# Edits to a minibinder for a Uma2 family endonuclease

How does a small protein hold on to a surface made mostly of loops and a short strand? This site, on a Uma2 family endonuclease from Amycolatopsis, mixes greasy side chains, charges and exposed backbone. Any polar group a binder covers gives up water and needs a new partner.

The target: MTARPEPTQSEFPWKIPDHLLSIEEYAALGEPESGFTELVEGRVVMSPSPIRRHNRAAYRLSTILEPQLPPELDVNLDLDVDLGLTPPGQAGFSRRPDFMITYRAANERVDRDSAMFRANEVLVVVEVVSPGSKRTDHKTKHSEYAEAGIPFYWILDLTQPISLVVCHRDGESRYRNGPAVTGVFTTTEPFPCKIDLNALLD

The starting 76-residue binder: EKAEELSEKISKKLEKQYPDEEVKSVRVKDEDEPAFELPEEIARKKRAGVIIVEDGDDIFYFFVTKNKEALKELER

A model of the two together, with the target as the first chain:
Amino acid sequence: MTARPEPTQSEFPWKIPDHLLSIEEYAALGEPESGFTELVEGRVVMSPSPIRRHNRAAYRLSTILEPQLPPELDVNLDLDVDLGLTPPGQAGFSRRPDFMITYRAANERVDRDSAMFRANEVLVVVEVVSPGSKRTDHKTKHSEYAEAGIPFYWILDLTQPISLVVCHRDGESRYRNGPAVTGVFTTTEPFPCKIDLNALLD
Amino acid sequence: EKAEELSEKISKKLEKQYPDEEVKSVRVKDEDEPAFELPEEIARKKRAGVIIVEDGDDIFYFFVTKNKEALKELER
């Protein structure tokens, strides 16, 4: 469990970088006192912590999906993924999606090396959006996850009625989006599952 | 203006943490504009500390440096 410490009087527990960071340098920084960070082309990006509804939806999604997963897949919440969009040792690029479905085979390396997941170890990334983040989730991350080679990107919007857009990789650098689904989502790709979207805030 | 209030709040925190340095913020108006690249070029050339803060679709670059003159051009 990666619980963040409560904020103190200090705003930034590390020196603000004056150069572009590699994944290794970024991993050494430690967590901020509030919010979370990602690494975008070597620059640290801070974002506010999710609100309760956001975290609840991700949690409920995990409880709904985990019993439906094939044995080779696993659920991971709120962990970093190295997108591999830049060469090793150079300015790094990592994201911290709300929710991932990953291949269990990656777990040994991640645990042994205290490492990030790599993009090729992720089958589905899910982002839970707020009204104020639609461009970032629908354009910026949409492009980044597709370029990273992640087969599926799910965009979960908690605005009533709760909806899900499934983006499926349809080329080396792009997704094809399905329609926004409300109510009960049923699919066979990337694995058979059924999700009652209205239950995500129970 | 919630985004401007956030920017001011973070600027004040950084000014307290770096009392001998200049803190400037640049709000990104459009992610497709050359402005994304210009703040990054200034940071690289001047070795300024940079942190990006996102709150939804509002994106700010914050620069921290002892070179106060280098950052005056970012007031626009």
């Amino acid at each position: 469990m990666t619980a963040r410490p409560e904020p103190t009087q200090s705003e930034f527990p590390w020196k603000i970088p004056d150069h572009l960071l590699s994944i290794e340098e970024y991993a050494a920084l430690g967590e901020p006192e509030s919010g979370f960070t990602e690494l975008v082309e070597g620059r640290v990006v801070m974002s506010p912590s999710p609100i309760r509804r956001h975290n609840r939806a991700a949690y409920r999604l995990s409880t709904i999906l985990e019993p439906q997963l094939p044995p080779e897949l696993d659920v991971n919440l709120d962990l970093d993924v190295d997108l591999g969009l830049t060469p090793p040792g150079q300015a790094g690029f990592s994201r911290r999606p709300d929710f991932m479905i990953t291949y269990r085979a990656a777990n040994e390396r991640v645990d042994r090396d205290s490492a990030m997941f790599r993009a090729n170890e992720v089958l589905v990334v899910v982002e839970v959006v707020s009204p104020g983040s639609k461009r970032t989730d629908h354009k910026t991350k949409h492009s980044e996850y597709a370029e990273a080679g992640i087969p599926f990107y799910w965009i979960l919007d908690l605005t009533q009625p709760i909806s899900l857009v499934v983006c499926h990789r349809d080329g080396e650098s792009r997704y094809r989006n399905g329609p926004a689904v409300t109510g009960v989502f049923t699919t066979t790709e990337p694995f058979p599952c059924k999700i009652d979207l209205n239950a995500l805030l129970d | 203006e919630k985004a401007e209030e956030l920017s001011e709040k973070i600027s004040k925190k950084l000014e307290k943490q770096y009392p001998d340095e200049e803190v400037k913020s640049v709000r990104v108006k459009d992610e497709d504009e050359p402005a994304f690249e210009l703040p990054e070029e200034i940071a690289r050339k001047k070795r300024a500390g940079v942190i990006i803060v996102e709150d939804g679709d509002d994106i700010f670059y914050f620069f921290v440096t002892k070179n106060k003159e280098a950052l005056k051009e970012l007031e626009r």

Every structure and effect on binding here comes from computation, not experiment.

In the starting model, the binder's second strand pairs with target V44 and M46, its first helix lies against target F12, and its E40 forms a salt bridge with target R43. Below, residues belong to the binder unless labelled as the target's.

## A43I + G56D

Q: Does A43I + G56D give the target a stronger partner than the starting design?

A: Yes, a stronger partner is predicted. The edited sites explain little: I43, in the third helix, only grazes target R43, as alanine did, and loop residue D56 just brushes target G132. Elsewhere, D30 gains a hydrogen bond to target T136, and L38 settles against target R43 as V50 leaves it, so the benefit may be indirect. Both edits carry forward.

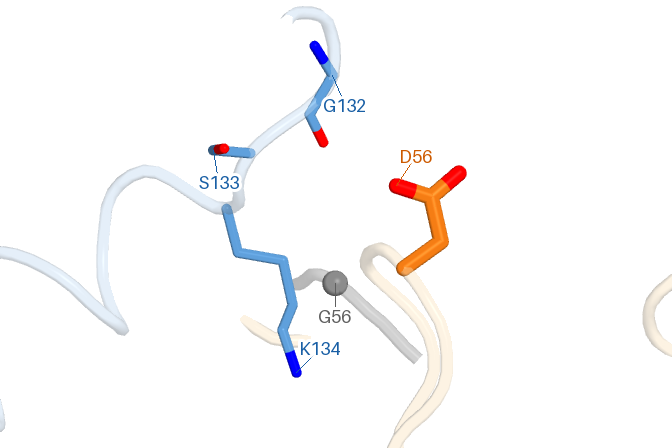
G56D beside target G132, S133 and K134, with the old side chain gray, the new one orange and target residues blue. Dashes in these pictures mark polar contacts in a single prediction; the discussion ignores those that don't recur across predictions.

## I10V + D30Q + A48L

Q: Would I10V + D30Q + A48L be a step backward?

A: No, a predicted step forward. V10 keeps the first helix against target F12, Q30 in the second helix retains the hydrogen bond to target T136, and loop residue L48 remains at the fringe of target P17 and D18. These unchanged contacts do not explain the gain. This variant becomes the running best.

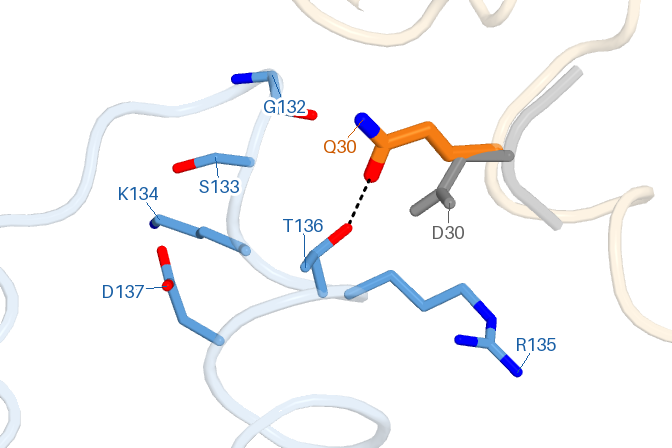
D30Q with target residues G132 through D137.

## R47N + V50A + E54Q

Q: Is R47N + V50A + E54Q affinity-enhancing, affinity-reducing or neutral?

A: Affinity-reducing, by prediction. Loop position 47 trades a salt bridge with target D18 for a hydrogen bond to the backbone of target L20. On the strand, Q54 preserves glutamate's contacts, but A50 loses valine's backbone bond to target P17. Alanine favors strands less than valine does, which may contribute as the binder shifts.

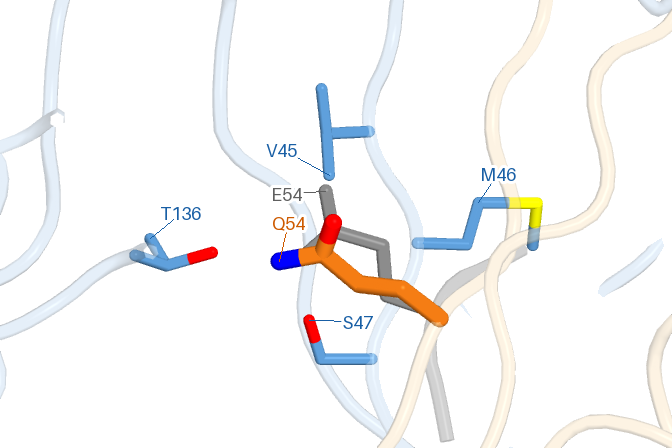
E54Q with target V45, M46, S47 and T136.

## G49V + V50A + I51V

Q: Does the binder bind better with G49V + V50A + I51V?

A: No, far worse in the model. V49 adds bulk near target I16 and P17 without real packing. V51 still touches target I16 but loses isoleucine's packing against target V44 and M46. Both A50 and V51 now bond to the backbone of target V44, suggesting that the strand has slipped.

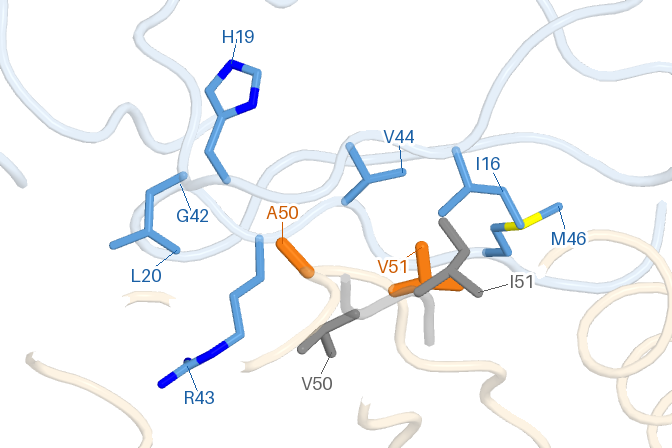
I51V and V50A near target I16, R43, V44 and M46.

## L14H + I52M + D56H

Q: I need a binder at least as good as the running best. Does L14H + I52M + D56H clear that bar?

A: No, it is predicted to fall far short. Polar H14, in the first helix, leaves target F12 for target K15 while staying on target I16. M52 preserves the strand pairing but loses isoleucine's packing against target R43, and H56 finds no lasting partner. The shifted binder also brings E21 near target D18 and E40 near target E41, both potentially repulsive pairings.

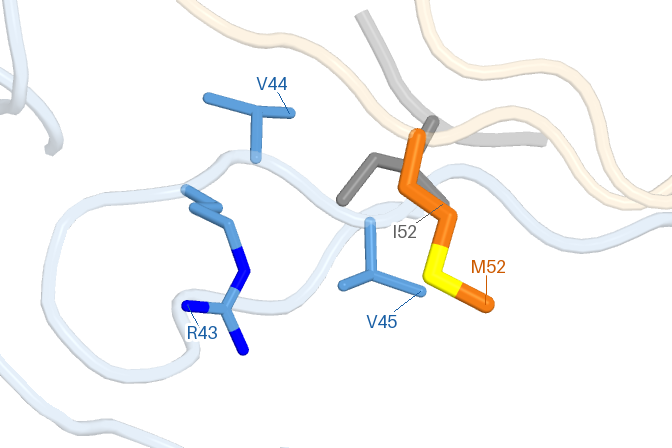
I52M with target R43, V44 and V45.

## L48R + I52Q + E54Q

Q: Could you check whether L48R + I52Q + E54Q makes a stronger partner?

A: No, the model predicts a weaker one. R48 stays peripheral, forming no salt bridge with target D18, and Q54 keeps its strand contacts. Q52 hydrogen-bonds to target R43 where isoleucine packed against it. A polar group may be a poor substitute for that nonpolar cover, though the whole binder also moves.

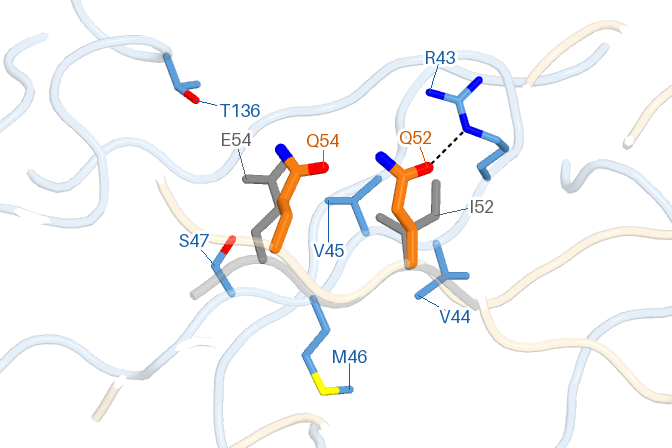
I52Q and E54Q along target R43 through S47, with target T136.

## I52V + V53H + E54F

Q: Would I52V + V53H + E54F set this binder back?

A: Yes, predicted binding worsens sharply. The model cannot place the binder reliably, so there are no new contacts to read. Previously, I52 and E54 flanked V53, bonding to the target's backbone and resting on target V45. Changing this whole stretch plausibly disrupts the pairing.

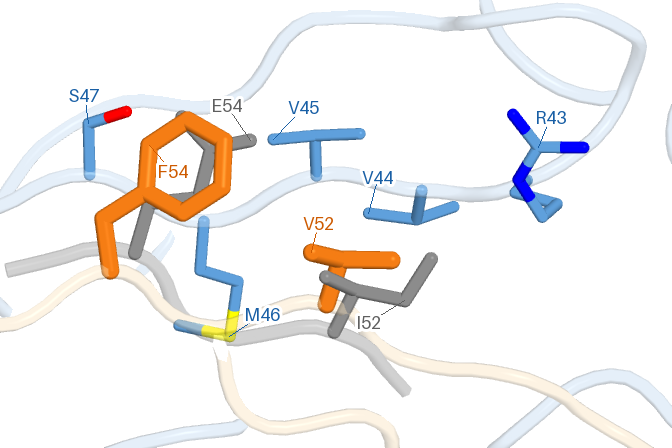
I52V and E54F with target R43 through S47.

## E40R + G49N + I51L

Q: How does E40R + G49N + I51L classify: affinity-enhancing, affinity-reducing or neutral?

A: Strongly affinity-reducing, as computed. Reversing the charge at position 40, in the third helix, removes the salt bridge with target R43. N49 presses against target I16 and D18, where glycine hardly touched. L51 keeps target I16 and V44 but loses target M46, suggesting that shape matters even between isomers.

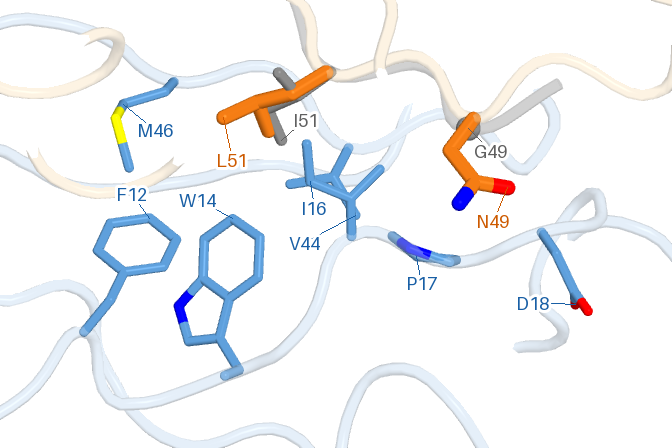
I51L and G49N near target F12, W14, I16, D18, V44 and M46.

## E31L + L38E + G49W

Q: Does E31L + L38E + G49W improve binding?

A: No, it is predicted to be much worse, with no dependable bound structure. E31, in the second helix, had no lasting target contact, while loop residue L38 lay against target R43. Glutamate could in principle pair with that arginine, but tryptophan at 49 may simply not fit beside target I16 through D18.

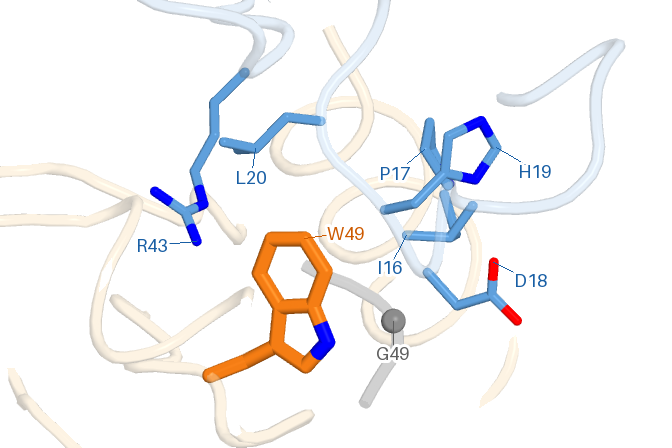
G49W laid onto the earlier design's pose, near target I16 through L20 and R43.

## L14F + E40Y + D57Y

Q: Does L14F + E40Y + D57Y at least match the running best?

A: No, it falls short in the prediction. F14 keeps target I16 but loses target F12, so the ring buys no aromatic pairing. Y40 gives up the salt bridge and only skims target R43. Loop residue Y57 remains as marginal to target G132 as aspartate was. The added bulk seems to find little to grip.

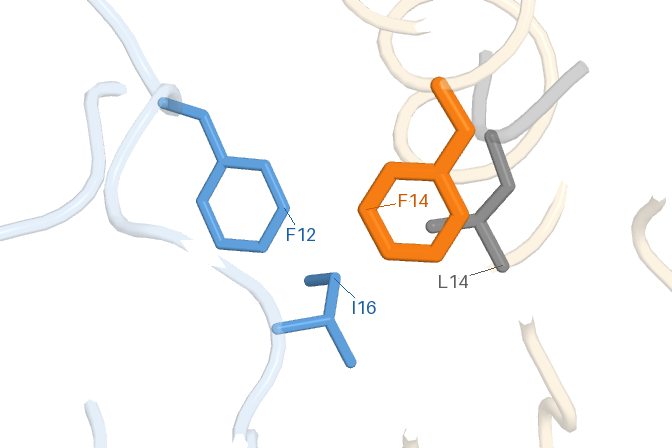
L14F with target F12 and I16.

## G49N + I51A + D55S

Q: Does G49N + I51A + D55S offer the target a stronger partner?

A: No, a much weaker one is expected, and its placement is too uncertain to interpret. Loop residue D55 only brushed target P48. Likelier causes are crowding at 49 and the loss of I51, since alanine can hardly span target I16, V44 and M46.

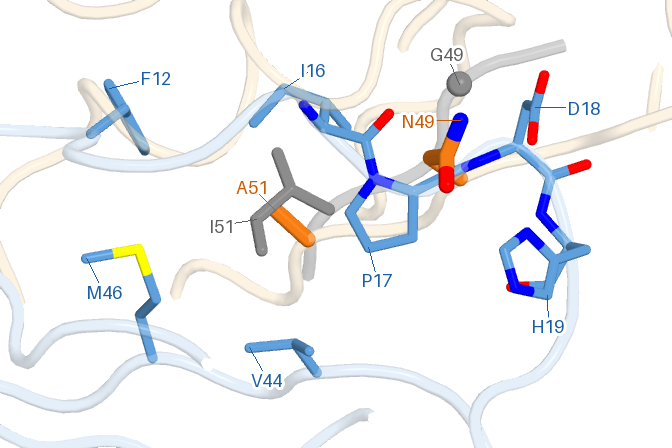
I51A and G49N laid onto the earlier design's pose, near target F12, I16, D18, V44 and M46.

## K13A + G49V + E54P

Q: Is K13A + G49V + E54P a step backward?

A: Yes, a large one in the model. In the first helix, A13 loses lysine's faint contact with target E11 and F12. V49 now leans on target D18. Proline has no backbone NH to donate, and P54 abandons target V45 and the bond to target M46 for target P48. The shifted binder also loses E40's salt bridge.

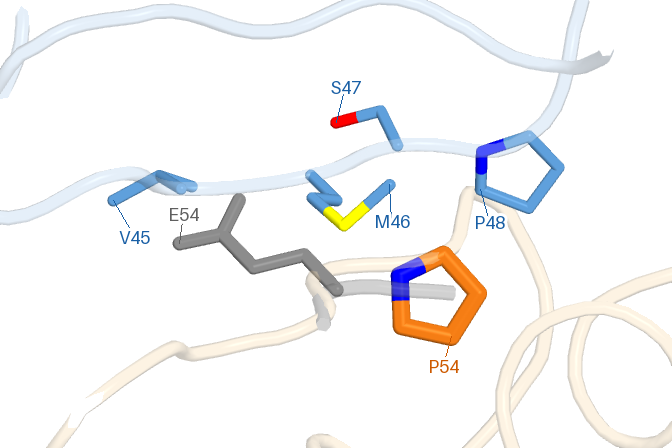
E54P with target V45, M46, S47 and P48.

## E40Q + E54D

Q: Would you call E40Q + E54D affinity-enhancing, affinity-reducing or neutral?

A: Affinity-reducing is the prediction. Neutral Q40 cannot keep the salt bridge with target R43. D54 preserves the charge but loses both the packing on target V45 and the backbone bond to target M46 as the binder shifts. Aspartate is shorter and less suited to strands, which could account for both losses.

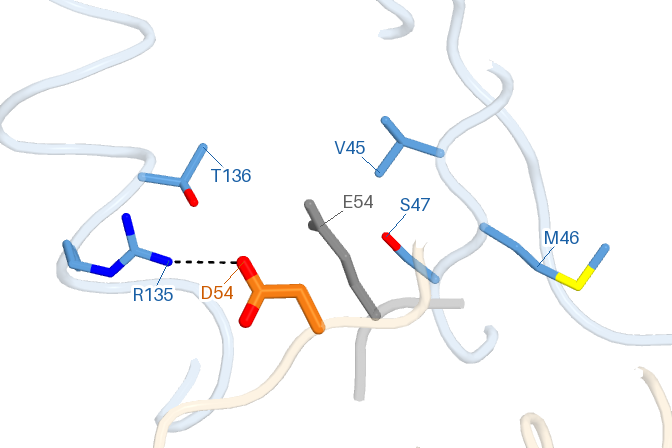
E54D with target V45, M46, S47, R135 and T136.

## Q30L + G49A

Q: Does the binder hold the target better with Q30L + G49A?

A: No, its computed binding is far worse. Leucine cannot make Q30's side-chain hydrogen bond to target T136. A49 moves from beside target I16 through D18 toward target R43, and L14 and Q17 let go of target F12. Even a methyl group at 49 may be enough to displace the binder, although Q30L could share the blame.

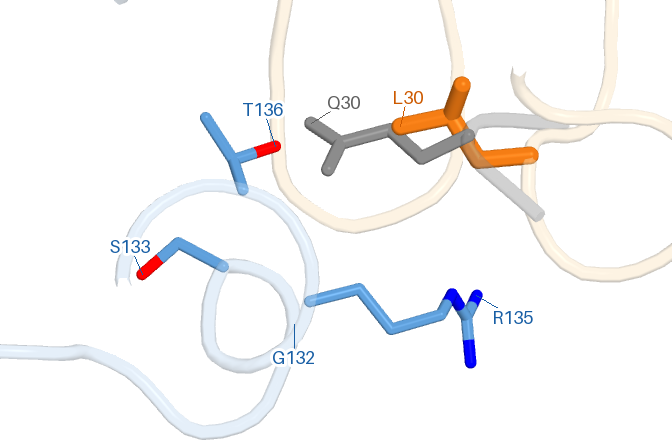
Q30L with target G132, S133, R135 and T136.

## Y18I + E40Q + I52M

Q: If the running best is the bar, does Y18I + E40Q + I52M clear it?

A: No, it is predicted to miss by a wide margin. Loop residue I18 still touches target I16 but loses tyrosine's hydrogen bonds to the backbone of target W14 and I16. Q40 swaps the salt bridge for a hydrogen bond to target E41, and M52 again leaves target R43. The strand seems to loosen too, losing backbone bonds at V50 and E54.

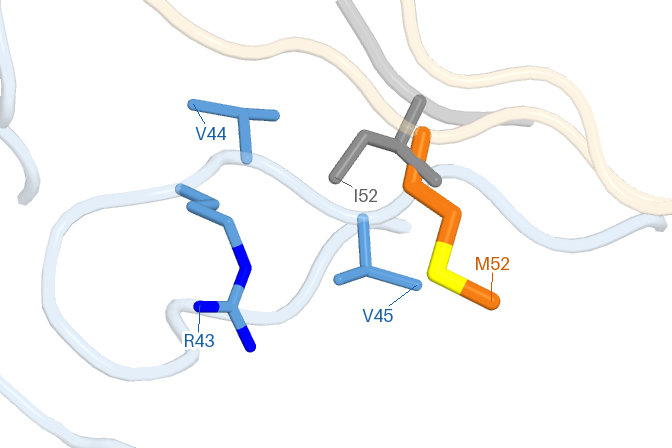
I52M beside target R43, V44 and V45.

## K13A + R47N + E54Q

Q: Could you check whether K13A + R47N + E54Q gives the target a stronger partner?

A: Yes, stronger by prediction. The binder shifts, and small, helix-friendly A13 rests on target F12, which lysine only grazed and L14 now leaves. N47 exchanges the salt bridge with target D18 for packing on target H19 and a bond to the backbone of target L20. Q54 keeps its strand contacts.

R47N + E54Q lost ground alongside V50A, so adding A13, keeping V50 or both appear to make the difference. This variant becomes the running best.

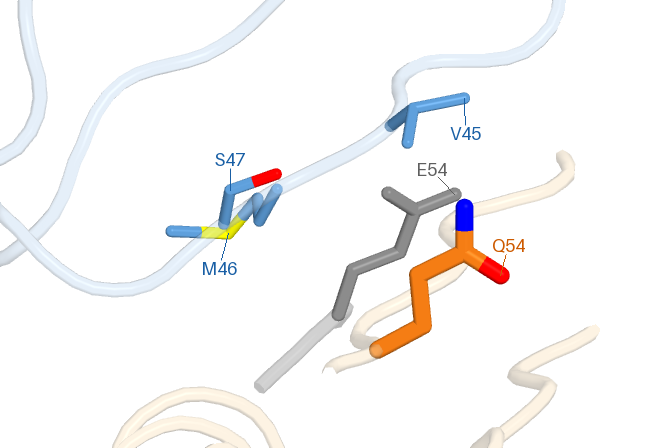
E54Q with target V45, M46 and S47.

## A3L + V64I

Q: Would A3L + V64I be a step backward?

A: Yes, modelled binding worsens greatly. L3, in the first helix, still only skims target P48, and I64, in the third strand, touches target D18 as valine did. Yet V50 loses its backbone bond to target V44, and V53 leaves target M46. The larger side chains may disturb the strand indirectly, but their own contacts do not show how.

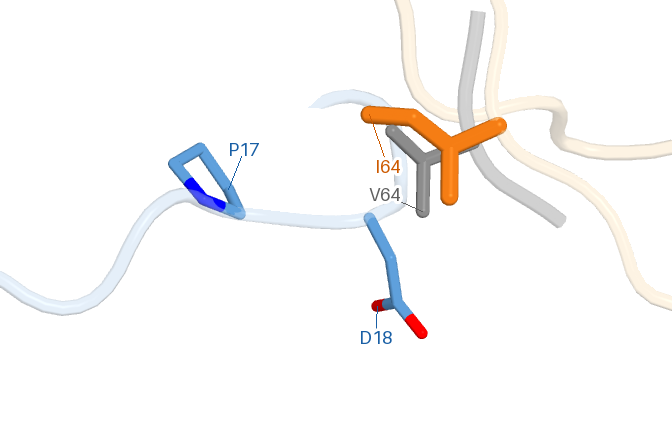
V64I with target P17 and D18.

## What this target wants

The best design overall carries I10V + K13A + D30Q + A43I + R47N + A48L + E54Q + G56D. It is predicted to bind far better than the start, with a confidently modelled interface.

The final sequence: EKAEELSEKVSKALEKQYPDEEVKSVRVKQEDEPAFELPEEIIRKKNLGVIIVQDDDDIFYFFVTKNKEALKELER

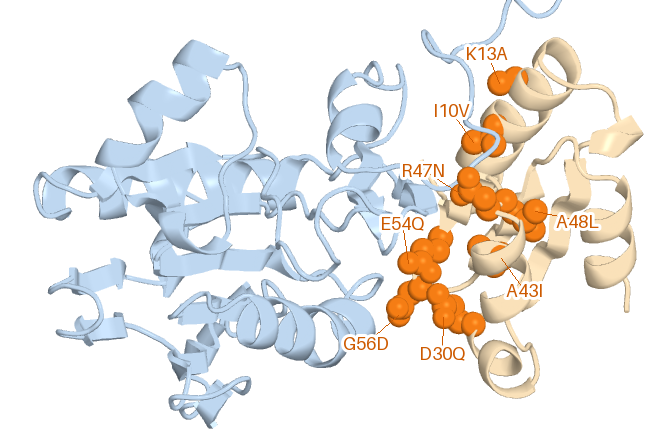
The final complex, with the target pale blue, the binder pale orange and side chains that differ from the start as orange spheres.

Because edits came in groups, each preference is an inference. Above all, the predictions favor an intact second strand, with V50, I52 and Q54 bonding to the backbone of target V44 and M46. Branched, nonpolar side chains suit 50 through 52: I51 covers target I16, P17, V44 and M46, while I52 covers target R43 and V45. Position 54 accepts glutamate or glutamine. Position 49 appears to need glycine, which ends up bonded to the backbone of target D18; every variant replacing it fared far worse.

Around that strand, the predictions favor compact nonpolar residues on the first helix, with V10 and A13 on target F12 and L14 on target I16. Hydrogen bonds come from Q17 and Y18 to the backbone of the target's W14–I16 loop, from N47 to target L20, and from Q30 to target R135. Variants replacing E40 all lost ground, although its salt bridge is absent from the final model, where it sits near the like charge of target E41.

The predictions argue against any side chain at 49, shrinking or reshaping I51 and I52, proline or aspartate at 54, rings at 14, and added bulk at 3 and 64 together.